Side-chain requirements of a nanobody against a Sunxiuqinia elliptica protein-tyrosine-phosphatase

The site on this Sunxiuqinia elliptica protein-tyrosine-phosphatase posed a problem of mixed chemistry. Its helices and loops placed aliphatic and aromatic side chains among charged ones, so a binder had to cover nonpolar surface without stranding polar groups away from water. The effects described here came from computed structures evaluated at the interface, and none was measured.

Target sequence: MTILFICRGGRSCKSIMAKEILQAMDPKLAVTATGLEPLTEVLPLAQQAMEEVKLNLHQDNFTPLAEASQKSYTFLITLSENTREAYRQLSLHYEHKLHLSFSNPEQPKHSFASPIEAYRHLRDDIYSELFYFYQHILTKKAAE

Starting nanobody sequence: EVQLVESGGGLVQAGGSLRLSCVASGITDDLVWMAWYRQPPGNERDWVATIFLDKLGYADSVKGRFTVSRDNAKNTLYLQMNSLEPEDTATYYCWDAGRKIWGQGTLVTVSS

Folding the sequences together gives this model.
Amino acid sequence: MTILFICRGGRSCKSIMAKEILQAMDPKLAVTATGLEPLTEVLPLAQQAMEEVKLNLHQDNFTPLAEASQKSYTFLITLSENTREAYRQLSLHYEHKLHLSFSNPEQPKHSFASPIEAYRHLRDDIYSELFYFYQHILTKKAAE
Amino acid sequence: EVQLVESGGGLVQAGGSLRLSCVASGITDDLVWMAWYRQPPGNERDWVATIFLDKLGYADSVKGRFTVSRDNAKNTLYLQMNSLEPEDTATYYCWDAGRKIWGQGTLVTVSS
Repeated sequence: MTILFICRGGRSCKSIMAKEILQAMDPKLAVTATGLEPLTEVLPLAQQAMEEVKLNLHQDNFTPLAEASQKSYTFLITLSENTREAYRQLSLHYEHKLHLSFSNPEQPKHSFASPIEAYRHLRDDIYSELFYFYQHILTKKAAE
Repeated sequence: EVQLVESGGGLVQAGGSLRLSCVASGITDDLVWMAWYRQPPGNERDWVATIFLDKLGYADSVKGRFTVSRDNAKNTLYLQMNSLEPEDTATYYCWDAGRKIWGQGTLVTVSS
């Protein structure tokens, strides 16, 4: 069972956040995090939100797209609107494709009391969506 | 240095109850992401229950019978197991998801 998360890259930490959360749920899962563009930094507020649940984000959690493209995946999961269709122009090999939509914490659609709350909201949304995916999709696929 | 120690396992008849404890030592911060797993004889570890911040989750096979809780003042995770069935026989493990630490396990045997 191999999973590829893809986000925009650049300032977007969504794919490495998703990777670290899913691997903490089940450390036996093979998870790769990549983006349309190289990851340029790990934003301090994303790091703070993840450290509150004892996870650490590192640049090394991100796999360059060219390297990620050399493997085959059971699931390809797009994590932002600009990746929903753009992945079709990439030479990726996968069995199943999913899209999980998450807000941009730098431009949230909701009013938050502080910027860290937007990143906490993103972290918690990723957890909830990946918990559903793990419990209802991954466990069913493994049982087949 | 950091250790998780489970206790409270034992032999119980079907329909009975047990309360498992998992004490975290060598830490001073809260238990924010913890889970229970169980390994039936001759099988792999299966997920049982999770606490993530203020969210609880349960495997379908234990929902309504088991309750996970924690006491951060005591650095302890609990699993209250009610209406036990022979299929609940397993070694139960505590998992700290953030630190990626397993406990050593406590055996629960449910006799019919």

Residues were numbered sequentially along each chain, not by an antibody scheme. In the starting model, binder W33 lay against target I21, A24, M25, L55 and Y127, while binder D29 paired with target K54. Each step was compared with the reference, the best design up to that point.

In step 1, F52L in CDR2 was predicted to be a large setback. Leucine still touched target V53 and Y127, as phenylalanine had, and binder R99 no longer held its charge near target K54. Neither observation explained the loss, although a flat ring may have covered this surface better than a branched chain.

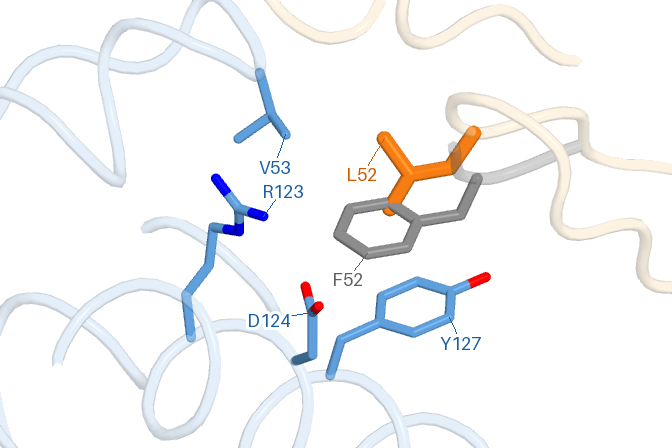
F52L is shown with the old side chain in gray, the new one in orange, and target V53, R123, D124 and Y127 in blue. Here and below, any dashes link polar atoms that lie close in one sampled model; the text counts only contacts that most of the models share.

In step 2, Y58E in CDR2 favored complex formation in the model and was carried forward. Both residues made a backbone hydrogen bond to target Q135, so direct contacts did not account for the gain.

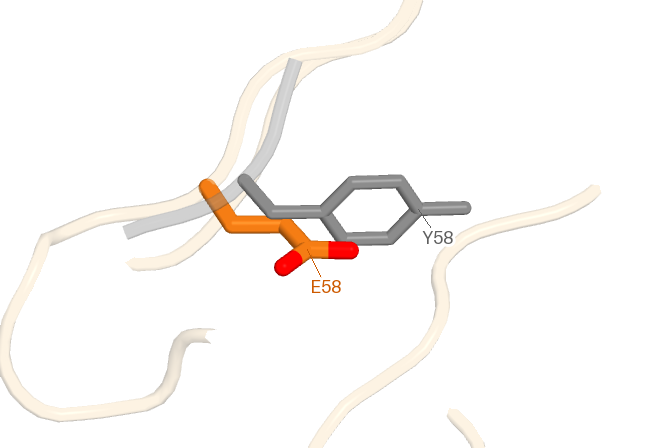
Y58E is shown with no target residue close enough to be drawn.

In step 3, K55R in CDR2 weakened predicted binding and was dropped. Lysine had rested against target Y127. Arginine kept that contact, reached target D124, and hydrogen-bonded to its backbone and to target S128. These additions may not have repaid the cost of desolvating and ordering the larger charged group.

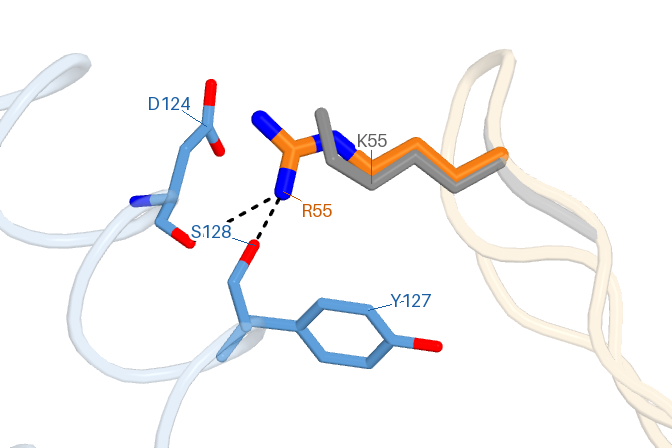
K55R is shown with target D124, Y127 and S128.

In step 4, G98D in CDR3 was computed to be far worse than the reference. Glycine had only grazed target V53, K54 and L55, and with aspartate no reliable pose emerged. The position may have lacked room for a side chain or needed a backbone shape that favors glycine.

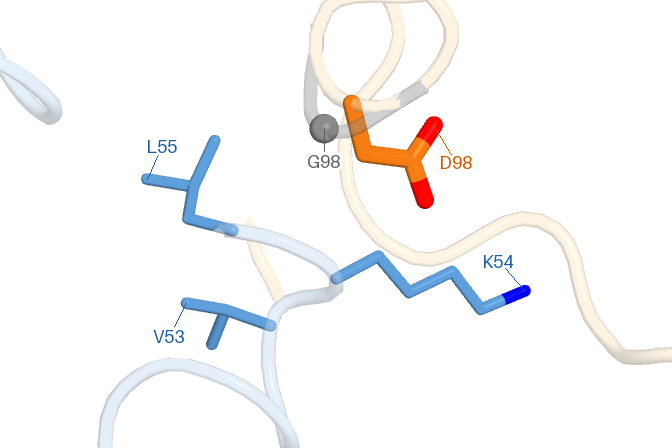
G98D is shown with target V53, K54 and L55.

In step 5, F52I greatly destabilized the modelled complex. Phenylalanine had lain against target V53 and Y127, whereas the isoleucine variant could not be placed with confidence. Together with the leucine result, this suggested that hydrophobicity alone was insufficient at binder position 52.

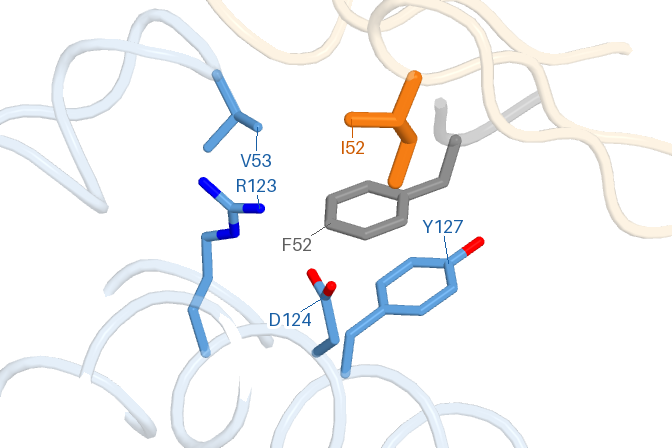
F52I is shown with target V53, R123, D124 and Y127.

In step 6, G98Q was expected to be a major setback. Glycine's light contact with target V53, K54 and L55 again gave way to an uncertain pose. Because glutamine is neutral, size or backbone geometry explained both mutations at this position more plausibly than charge did.

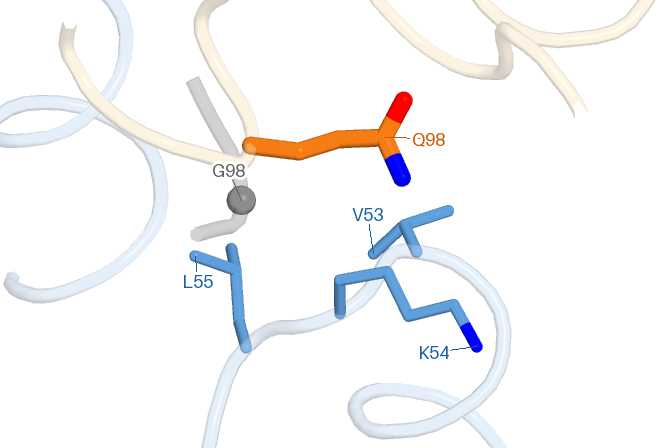
G98Q is shown with target V53, K54 and L55.

In step 7, D29W in CDR1 was predicted to strongly disfavor complex formation. Aspartate had formed a salt bridge with target K54, while tryptophan found no stable partner. Binder D30 took up the bridge, but this apparently did not compensate for replacing a well-placed carboxylate with a large, unengaged ring.

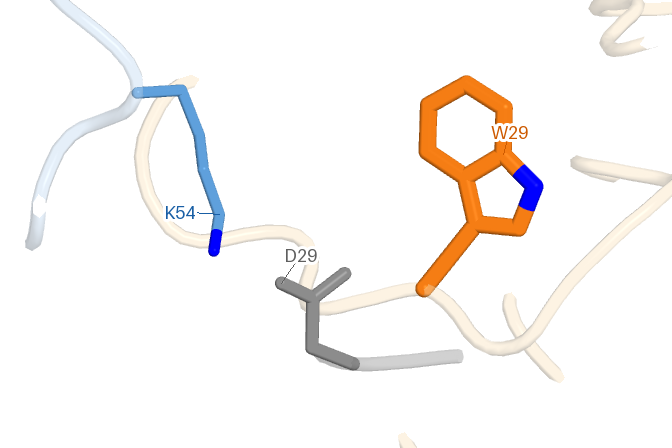
D29W is shown with target K54.

In step 8, K55W sharply weakened computed binding. Despite its size, tryptophan only brushed target Y127, against which lysine had packed. Since arginine had also fared worse, the slimmer lysine chain seemed to fit beside this tyrosine better than bulkier groups.

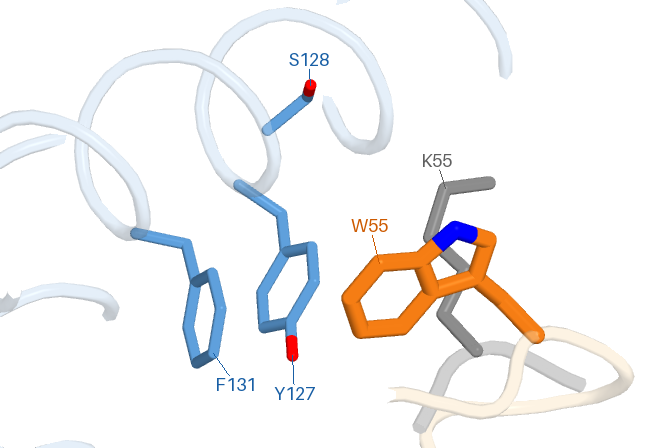
K55W is shown with target Y127, S128 and F131.

In step 9, D30T in CDR1 was predicted to be about equivalent to the reference and was not adopted. Aspartate and threonine each made only marginal contact with target K54, which suggested that the charge contributed little in this version of the loop.

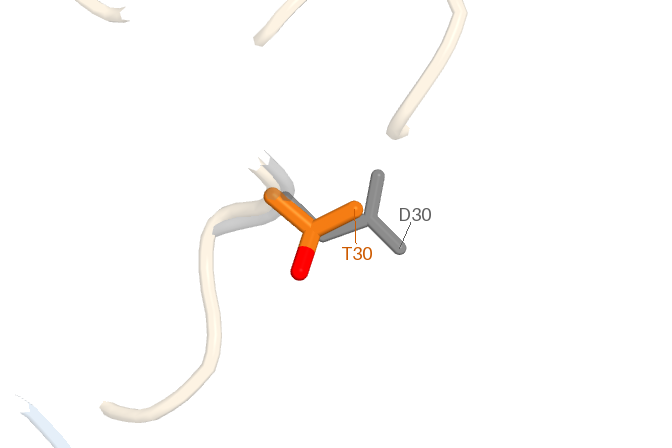
D30T is shown with no target residue close enough to be drawn.

In step 10, V32P in CDR1 stabilized the modelled complex and joined Y58E in the reference. Proline sat against target V53 and K54 as valine had, and binder D30 gained a salt bridge with target K54. Proline restricts the backbone, so it may have held the loop in a shape that presented the aspartate to the lysine.

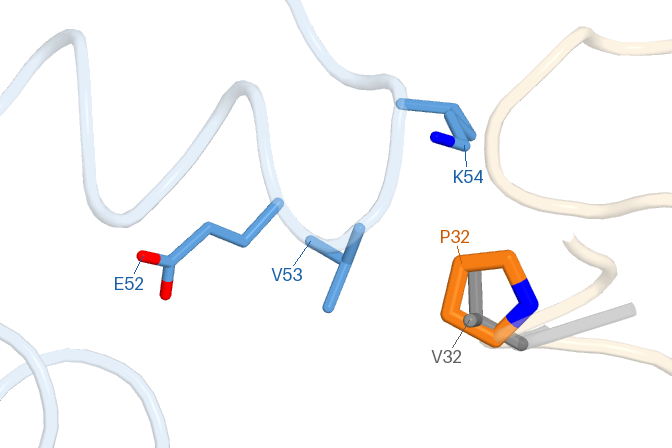
V32P is shown with target E52, V53 and K54.

In step 11, P32I was computed to be a large setback, and proline stayed. Isoleucine kept the contact with target V53 but not with K54, which also lost its salt bridge to binder D30 and its packing with binder R99. This pattern supported the inference that position 32 organized the binder around that lysine.

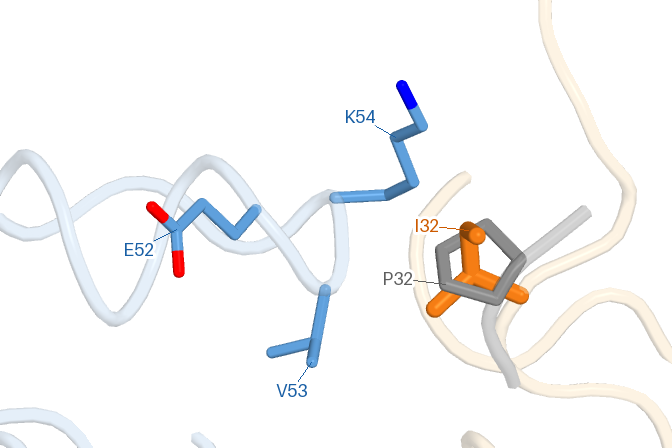
P32I is shown with target E52, V53 and K54.

In step 12, A97Q in CDR3 strongly disfavored complex formation in the prediction. Glutamine retained alanine's contact with target A24 and added hydrogen bonds to the backbone of target A24 and M25. However, binder W95 lost its hydrogen bond to the A24 backbone and its contact with target P27, and binder K100 lost a salt bridge with target E20. The longer side chain probably made its bonds by displacing its neighbors.

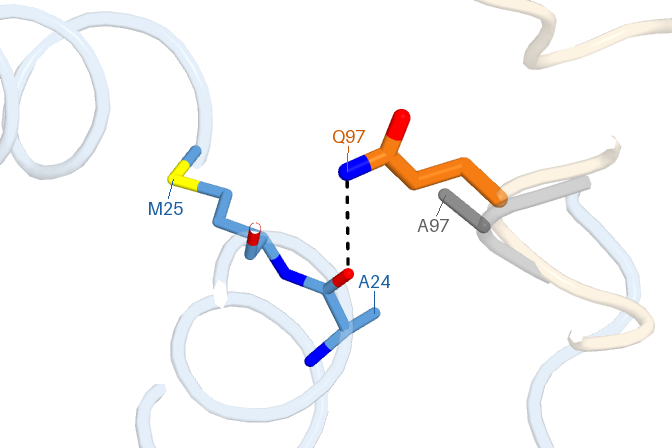
A97Q is shown with target A24 and M25.

In step 13, F52Y had essentially no effect on predicted binding, and phenylalanine was retained. Tyrosine preserved the packing against target V53 and Y127 and added hydrogen bonds to target R123 and D124. The aromatic ring thus appeared to be the important feature, while the new bonds may merely have replaced bonds to water.

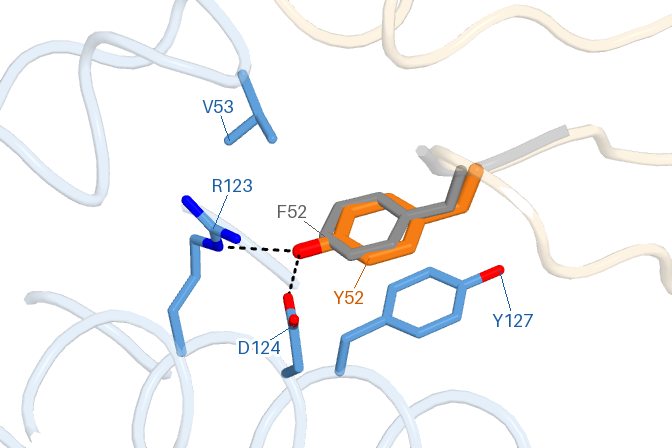
F52Y is shown with target V53, R123, D124 and Y127.

In step 14, D30Y was computed to be worse than the reference. Tyrosine exchanged the salt bridge with target K54 for packing against that residue and a hydrogen bond to the backbone of target E52. Threonine had been tolerated before V32P brought the bridge into place, so the charge probably mattered more once it was engaged, although tyrosine's bulk could also have contributed.

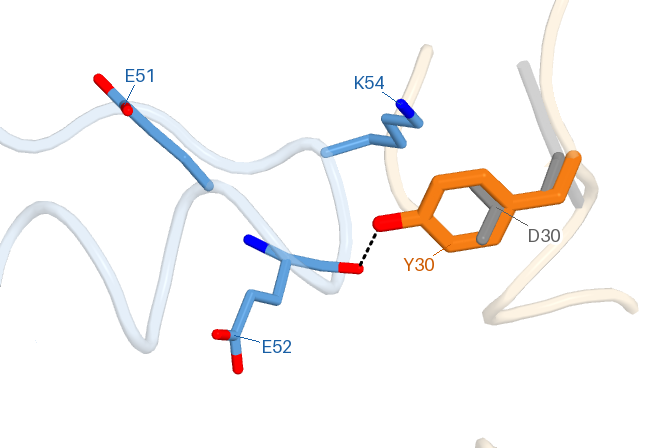
D30Y is shown with target E51, E52 and K54.

In step 15, W33F in CDR1 improved predicted binding and entered the reference. Phenylalanine gave up the contact with target I21 but kept those with A24, M25, L55 and Y127. The contacts alone did not explain the gain, though the smaller ring may have settled more easily into this hydrophobic patch.

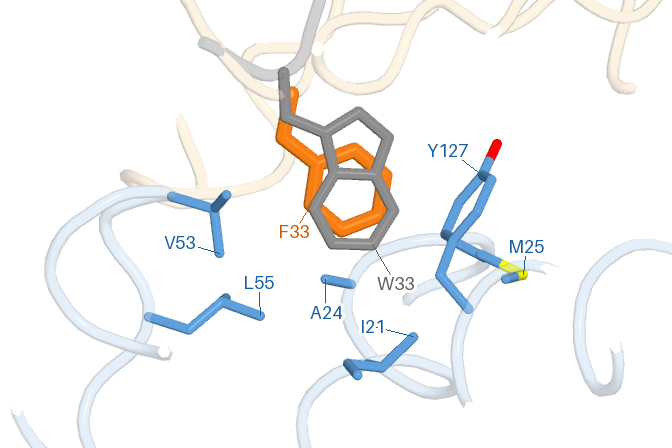
W33F is shown with target I21, A24, M25, V53, L55 and Y127.

The best design overall was V32P+W33F+Y58E. It was predicted to be far better than the starting nanobody, and its interface was modelled with confidence.

Final nanobody sequence: EVQLVESGGGLVQAGGSLRLSCVASGITDDLPFMAWYRQPPGNERDWVATIFLDKLGEADSVKGRFTVSRDNAKNTLYLQMNSLEPEDTATYYCWDAGRKIWGQGTLVTVSS

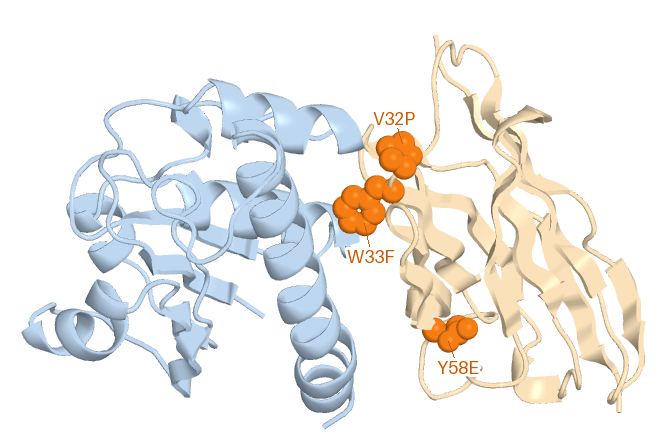
The final complex is shown with the target in pale blue, the binder in pale orange, and the V32P+W33F+Y58E side chains as orange spheres.

Taken together, the predictions favored aromatic rings over the target's hydrophobic surface. Phenylalanine was preferred to tryptophan at binder position 33, against target A24, M25, L55 and Y127, and either phenylalanine or tyrosine suited position 52, against target V53 and Y127. Around target K54, they favored aspartates at binder positions 29 and 30, supported by proline at 32. They also preferred lysine at binder position 55 and, for reasons that remained unclear, glutamate over tyrosine at 58. Binder Y37, R45, W47, L53, W95 and R99 completed the modelled interface but were never varied.

The predictions disfavored aliphatic replacements at binder position 52, isoleucine at 32, aromatic residues in place of the paired aspartates, bulkier groups at 55, and larger side chains in place of A97 or G98. Close fit and preserved charge pairing at target K54 appeared to serve this site better than added bulk or extra hydrogen bonds.